The binder covered a surface of a GNAT family acetyltransferase from Pseudomonadota where parts of several helices, strands and loops come together. The binder itself was a helical miniprotein of 93 residues.

Target sequence: MAIEIRAADEEDAGGISEVIVAALRTTNAKDYSQAVIEQVETSFSPSAVAVLIGKRMVFVALEGNTVIGTASLDGQVVRTVFVRPQSHGQGIGSLLMNTVEQTARRLGIETLSVPSSVTAELFYKRLGYSAVRETFHGEERTIVMERYLMSSDLA

Starting binder sequence: QPRRFFARLREFRQLIRENEGNPRARRNIARQGLRYALKAFGVDPGRYRPILAAKNAREFAAQLKAILRSRLSPRERRRLLRLLVYFYRIFRQ

Predicted starting complex, target first:
């Protein structure tokens, strides 16, 4: 099937929410309390996602009418990059990131930043991002990674 | 560099055109184009929200005329004003 990537609209909020929650539950299934799971689901409810769509450049990856991935651009920061667990290994994350990067270049953004998990670090490294610092949210280590997008990056 | 500046603003306009049918994306792109221009003219970031919150296009244009001093030729200034009023109207829809 063909994968379509486009800017999200309000009608996509439910599908985006489902992708984010599914991906986070898969990652967080091991050791997170019910309260943490409920907070994640509230933070990415359809209504919360609709607010984010109004604030950020949000993109969806679609297979037919089904949202299978999302990524967003918040200023120069890439946020909420998630792919449906069943769709992993198909390059969806890379396609979304390519769209985000092309959009960023067109907006005149010279450097993209992404707060990466330890697990995602290699994914972003393969896309040309480099770790520049670490931050912590509780015990969770976040690796801030950056990529320079000047025109000399054209292949 | 006036050529690079106007080329970038045309990219914002093109992105708006590519998002016909997606009002939220269009407003976001328009807002970013407005902020890009204000930054290019050295406007303090704390003033962006009041400028963008102008009640109508006439008030918005008047504020921009004060900002767009003698950095540009009169022709470039008129072109920029038309383009920024276009972004403003989309942002405020």
């Amino acid at each position: 099937m063909a994968i379509e990537i486009r800017a999200a609209d309000e009608e996509d909020a439910g599908g985006i929410s489902e992708v984010i929650v599914a991906a986070l539950r898969t990652t967080n299934a091991k050791d997170y309390s019910q309260a943490v799971i409920e907070q994640v689901e509230t933070s990415f409810s359809p209504s919360a996602v609709a607010v984010l769509i109004g604030k950020r450049m949000v993109f969806v990856a679609l297979e037919g009418n089904t949202v299978i991935g999302t990524a967003s651009l918040d200023g120069q920061v890439v946020r909420t990059v998630f792919v449906r667990p069943q769709s992993h290994g198909q390059g969806i994350g890379s396609l979304l990131m390519n769209t985000v990067e092309q959009t960023a270049r067109r907006l005149g953004i010279e450097t993209l930043s992404v707060p990466s998990s330890v697990t995602a670090e290699l994914f972003y490294k393969r896309l040309g991002y480099s770790a520049v610092r670490e931050t912590f949210h509780g015990e969770e280590r976040t690796i801030v990674m950056e990529r320079y997008l000047m025109s000399s990056d054209l292949a | 560099q006036p050529r690079r500046f106007f080329a970038r603003l045309r990219e914002f306009r093109q992105l708006i055109r590519e998002n016909e049918g997606n009002p939220r994306a269009r407003r976001n792109i328009a807002r970013q184009g407005l902020r890009y221009a204000l930054k290019a003219f050295g406007v303090d970031p704390g003033r962006y929200r009041p400028i963008l919150a102008a009640k109508n296009a006439r008030e918005f244009a008047a504020q921009l005329k004060a900002i767009l001093r003698s950095r540009l030729s009169p022709r470039e200034r008129r072109r920029l004003l038309r383009l920024l009023v276009y972004f403003y109207r989309i942002f405020r829809q």

All structures were computed, and every effect on binding is an estimate that no experiment has tested. Each step introduced one or more mutations into the template, the best design up to that point, and was judged against it. The starting design served as the first template, although modeling could not place it on the target with confidence.

Step 1, A25M in binder helix 2, was predicted to strengthen binding. The complex now had a well-defined arrangement, in which M25 lay against target strand residues A7, M57 and F59. Methionine is long, flexible and nonpolar, and it probably anchored the helix by reaching a hydrophobic patch that the methyl group of alanine could not cover. This variant became the template.

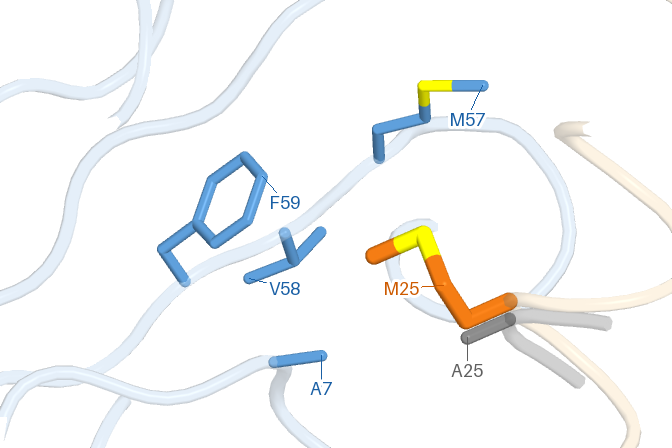
A25M beside target A7, M57, V58 and F59, with the old side chain in gray, the new one in orange and target residues in blue. These views use one predicted model apiece and draw its polar contacts as dashes; the discussion ignores those that don't recur across predictions.

Step 2 combined R8Y, F12I and E18N in helix 1 and ranked far worse, leaving no reliable binding mode. In the template, binder R8 had hydrogen-bonded to the backbone of target R105 and R106 and rested against L107, G108 and L154. Binder F12 had contacted target L107, and binder E18 had formed a salt bridge with target R106. The mutations removed a positive charge, an aromatic ring and a negative charge from these sites at once, so no single one could be blamed.

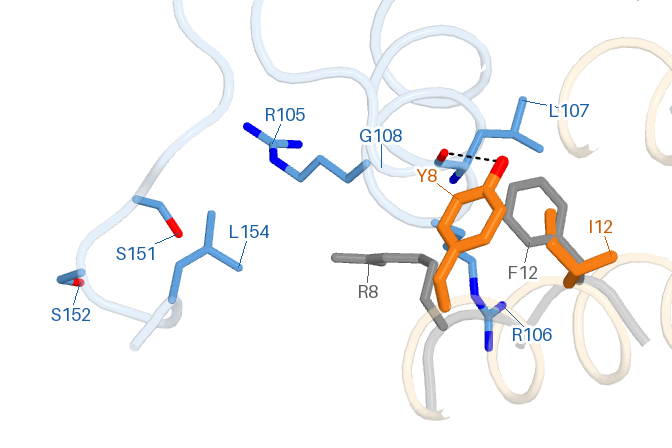
R8Y and F12I near target R105, R106, L107, G108 and L154.

Step 3, I67V in helix 4, was predicted to bind better. Neither isoleucine nor valine made a persistent contact with the target, so the contacts did not explain the gain. Removing one carbon may have eased packing within the binder. I67V joined A25M in the template.

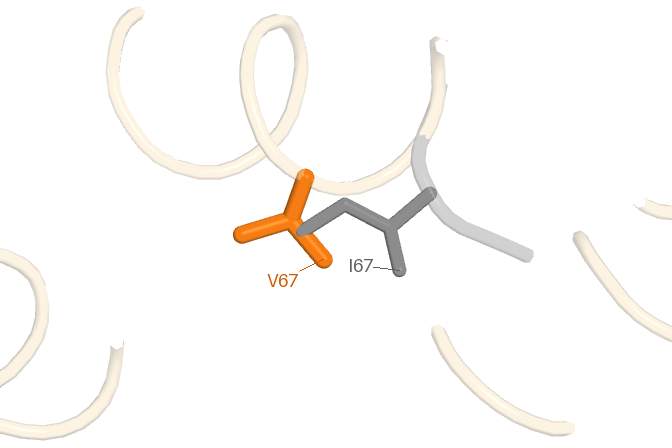
I67V, with no target residue close enough to be shown.

In step 4, E18D and R35E together were predicted to weaken binding greatly, and the binder could no longer be placed reliably. Aspartate kept the charge that binder E18 had offered to target R106, but on a shorter side chain. R35E reversed the charge of a helix 2 residue that had only grazed target G75. Either change could have been responsible.

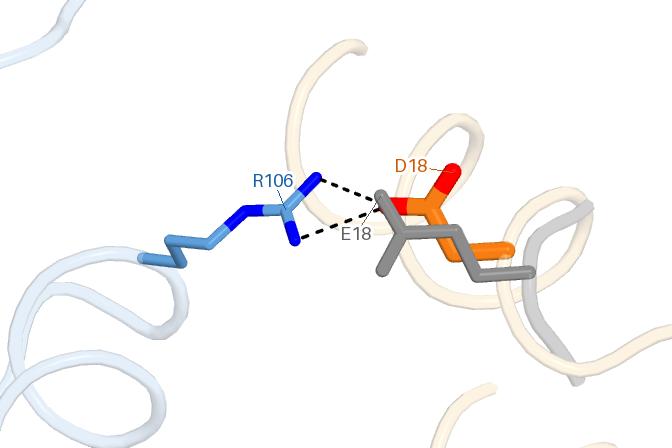
E18D and target R106.

The variant of step 5, carrying R8A, N28F and I29M, ranked far worse and had no dependable position on the target. Alanine could not supply the hydrogen bonds that binder R8 had made to the backbone of target R105 and R106. In helix 2, N28 had hydrogen-bonded to the backbone of target R56 and packed against R56 and M57, and phenylalanine offered bulk without a polar group. Binder I29, which had also touched target M57, lost its branched shape. These effects could not be separated.

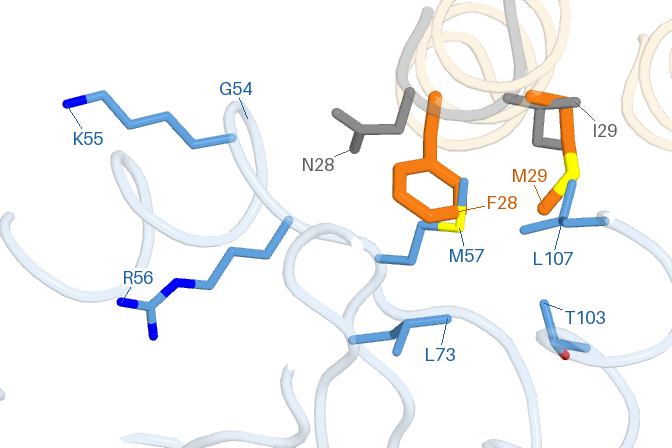
N28F and I29M, overlaid on the template's pose, near target G54, K55, R56, M57 and L107.

Step 6 introduced R3F, E11S and N28T, and predicted binding fell sharply, again without a trustworthy pose. Binder R3 had merely brushed target A155, whereas binder E11 had both lain against target R106 and formed a salt bridge with it. Serine lacks the charge and length for that role. Threonine at position 28 is polar, but it may not have reached the target R56 backbone as the asparagine amide did. The changes at 11 and 28 were the more plausible causes, although neither was tested alone.

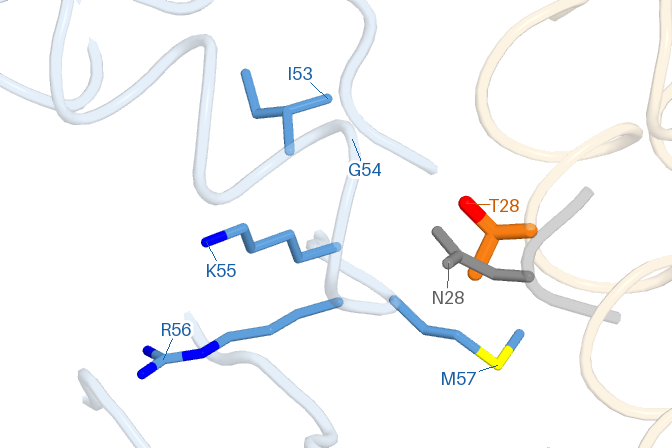
N28T beside target I53, G54, K55, R56 and M57.

Step 7, the single mutation I29W, was predicted to bind far worse. Binder I29 had packed against target M57, and with tryptophan the complex had no well-supported arrangement. Both side chains are hydrophobic, so size and shape were the likely problem. A rigid indole ring may not have fitted between helix 2 and the target.

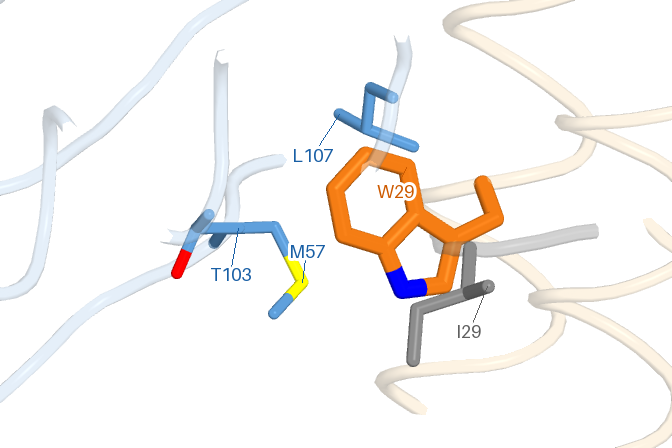
I29W near target M57, T103 and L107.

In step 8, E18D alone ranked far worse. The template's salt bridge from binder E18 to target R106 gave way to a model with no reliable pose. Because the charge was unchanged, the result suggested that the extra methylene of glutamate was needed to reach the arginine, although the lower helix propensity of aspartate may also have contributed. This mutation would have been enough to account for step 4, which left the effect of R35E unknown.

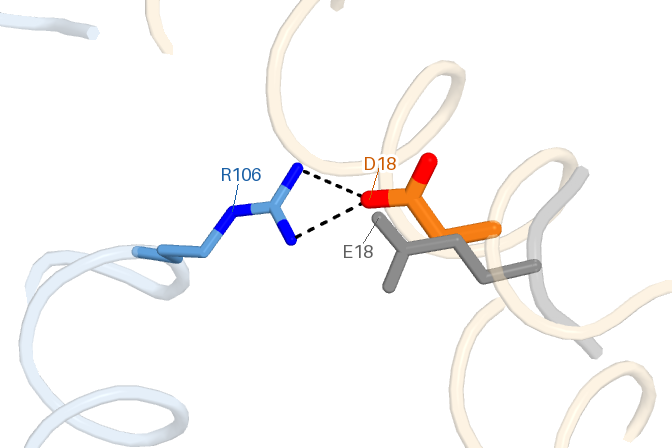
E18D shown with target R106.

R31L and Q32R, made together in helix 2 in step 9, were predicted to weaken binding. Binder R31 had lightly touched target G54 and K55, while leucine made no lasting contact. At position 32, glutamine had packed against target L107 and I109, and arginine instead met M57 and L107. Elsewhere, binder R24 lost target I53 and binder N28 lost target M57. A long, charged side chain may have suited these nonpolar neighbors poorly, but R31L could equally have contributed.

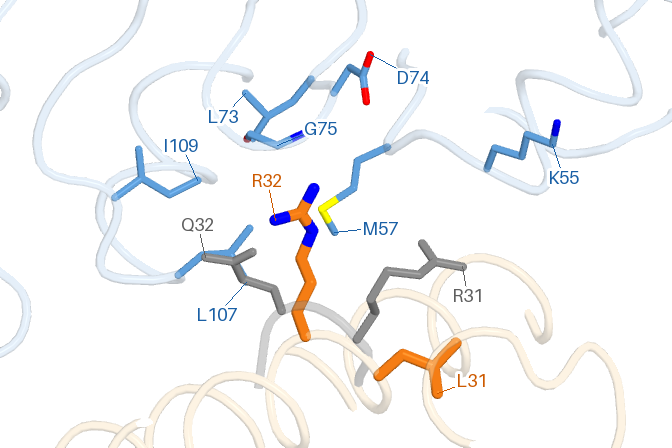
Q32R and R31L near target K55, M57, G75, L107 and I109.

Step 10 paired M25Y with R35N and ranked worse. Tyrosine occupied the same target patch as methionine, on A7, M57 and F59, while asparagine gave up the marginal contact of binder R35 with target G75. Packing of binder E11 against target R106 and of binder N28 against target M57 also disappeared. The patch could thus accommodate an aromatic ring in the model, but whether the ring or the loss of arginine lowered the ranking was unresolved.

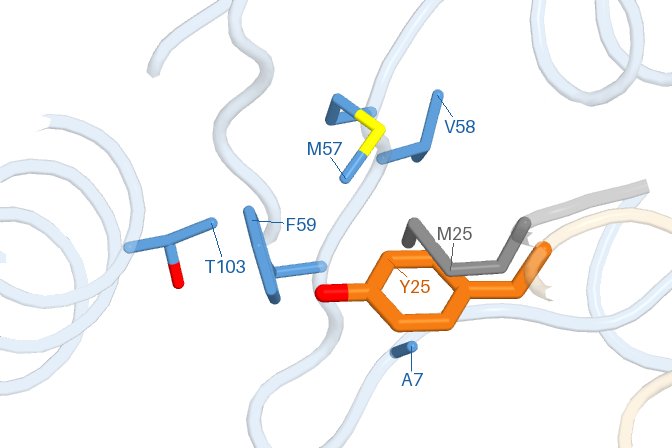
M25Y beside target A7, M57, V58, F59 and T103.

For step 11, R8L and Y36F, the prediction was stronger binding. Leucine at position 8 retained only the packing against target G108, dropping the arginine's backbone hydrogen bonds and its contacts with R106 and L107. Neither tyrosine nor phenylalanine at position 36 touched the target consistently. The contacts did not explain the gain, though they showed that the R8 hydrogen bonds were dispensable in this setting. One possibility was that leucine removed a positive charge near target R105 and R106 while keeping nonpolar bulk. Both mutations entered the template.

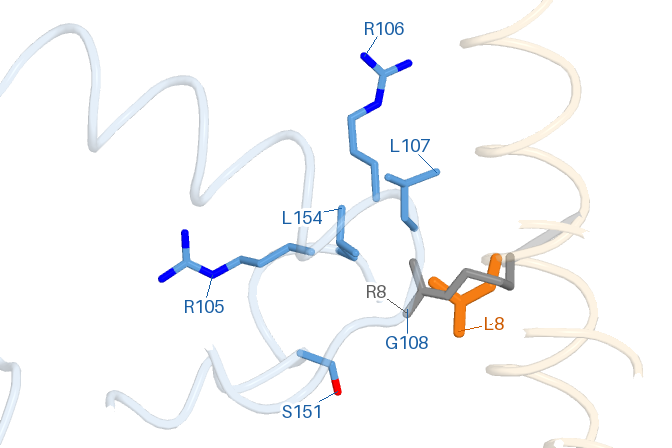
R8L near target R105, R106, L107, G108 and L154.

Step 12, R35Y, was predicted to weaken binding substantially. The faint contact with target G75 vanished, and the surrounding interface rearranged. Binder L8 moved from target G108 to L107, Q32 gained M57 and F36 gained I109, while binder R24 lost target G54 and N28 lost M57. So light a contact hardly explained so large a drop, which suggested that arginine mattered through its charge or its influence on the seating of helix 2.

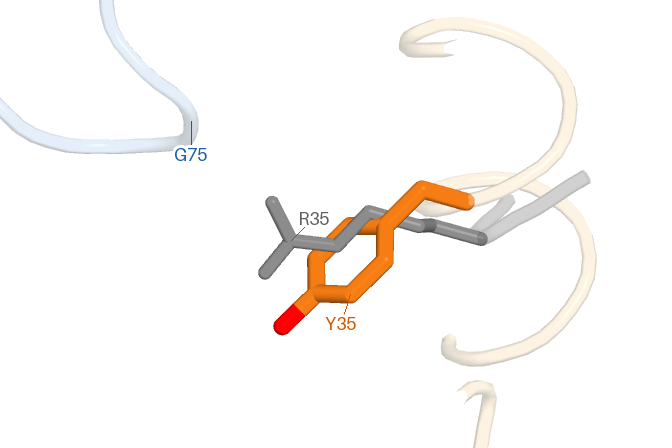
R35Y and target G75.

Step 13 brought together Q32T, P50R and A62R and ranked far worse, with the binder's placement becoming uncertain. Of the replaced residues, only Q32 had been in steady contact with the target, at L107 and I109. P50 in helix 3 and A62 in helix 4 could nevertheless have been important to the binder's fold, and arginine at both sites added bulk and charge to an already basic protein. The cause could not be assigned from this variant.

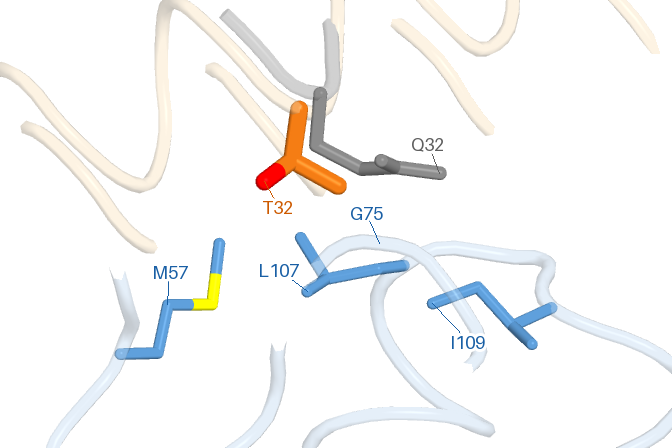
Q32T, overlaid on the template's pose, near target M57, G75, L107 and I109.

With I90T in helix 5, step 14 was predicted to bind far worse. Position 90 had no stable target contact in either form, yet binder E11 stopped packing against target R106, R24 lost I53 and N28 lost M57, while binder Q32 gained M57. Replacing a hydrophobic side chain with a smaller, polar one may have loosened the helical bundle that supported the binding face.

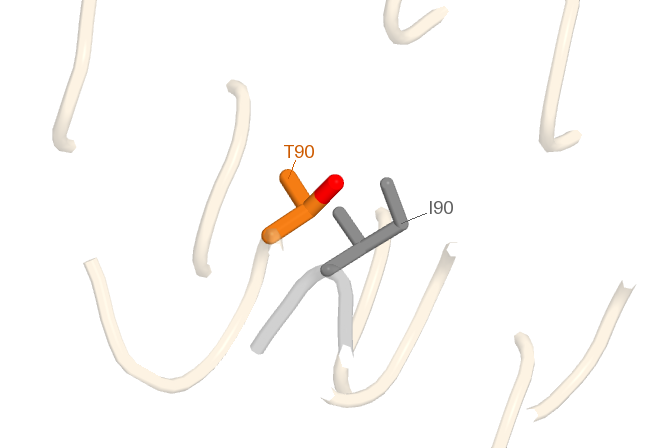
I90T, with no target residue near enough to appear.

Step 15, R24N with R35Y, ranked worse. Binder R24 had formed a salt bridge with target E10 and packed against E10, I53 and G54. Asparagine kept I53 and G54 and replaced the salt bridge with a hydrogen bond to E10, while Y35 again made no steady contact. The decline was smaller than with R35Y alone on the same template, so R24N appeared tolerable, and perhaps partly compensating, in that background.

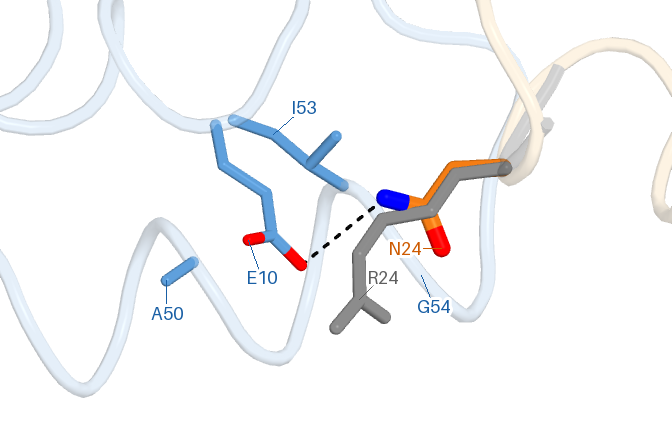
R24N beside target E10, A50, I53 and G54.

Step 16 combined F12I, Q32T and L80A and was predicted to strengthen binding greatly. Threonine at position 32 packed against target M57 and L107, where glutamine had met L107 and I109. Binder F36 gained target Q76 and I109, binder L8 gained L107, and binder N28 lost M57. Isoleucine at position 12 only skimmed target R106 and L107, whereas phenylalanine had rested on L107, and position 80 in helix 5 remained out of steady contact. Smaller side chains may have let the binder settle more closely, but no mutation could be credited individually. F12I and Q32T had appeared in steps 2 and 13, so their companions there may have caused those losses. All three mutations were retained.

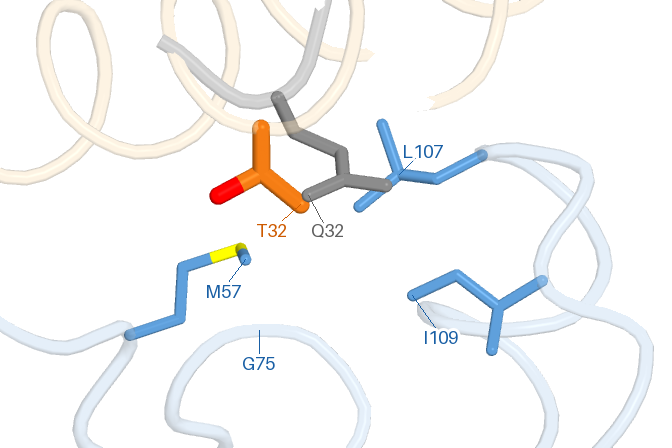
Q32T near target M57, G75, L107 and I109.

The design from step 16 was the best overall. It carried R8L, F12I, A25M, Q32T, Y36F, I67V and L80A, ranked far better than the start, and had a confidently modeled interface formed mainly by helices 1 and 2.

Final binder sequence: QPRRFFALLREIRQLIRENEGNPRMRRNIARTGLRFALKAFGVDPGRYRPILAAKNAREFAAQLKAVLRSRLSPRERRRALRLLVYFYRIFRQ

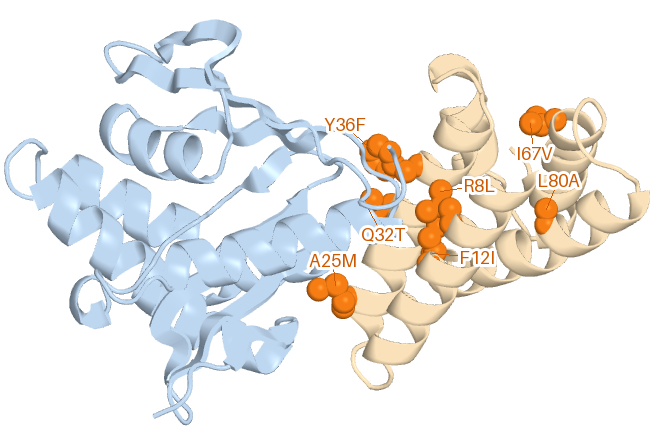
The final complex, with the target in pale blue, the binder in pale orange and the side chains that differ from the start as orange spheres.

The predictions favored a nonpolar center bordered by polar contacts. Target A7, M57 and F59 were best served by methionine at binder position 25, with a moderately sized isoleucine at 29 and a compact threonine at 32 also covering M57. Binder L8, L15 and T32 shared target L107, and F36 extended the interface to G75, Q76 and I109. Target R106 paired with glutamates at binder positions 11 and 18, and at 18 the charge alone was not sufficient. Along helix 2, binder R24 paired with target E10, although asparagine could also hydrogen-bond there. Binder N22, N28 and R31 supplied hydrogen bonds to the target backbone at A8, at I53 and R56, and at K55, respectively.

The clearest changes to avoid, each predicted to be harmful on its own, were shortening E18 to aspartate, enlarging I29 to tryptophan, replacing R35 with tyrosine and making I90 polar with threonine. Every variant that replaced N28 also ranked far worse, though always alongside other mutations. The results at positions 35, 67 and 90 indicated that predicted binding also depended on residues that made little or no contact with the target.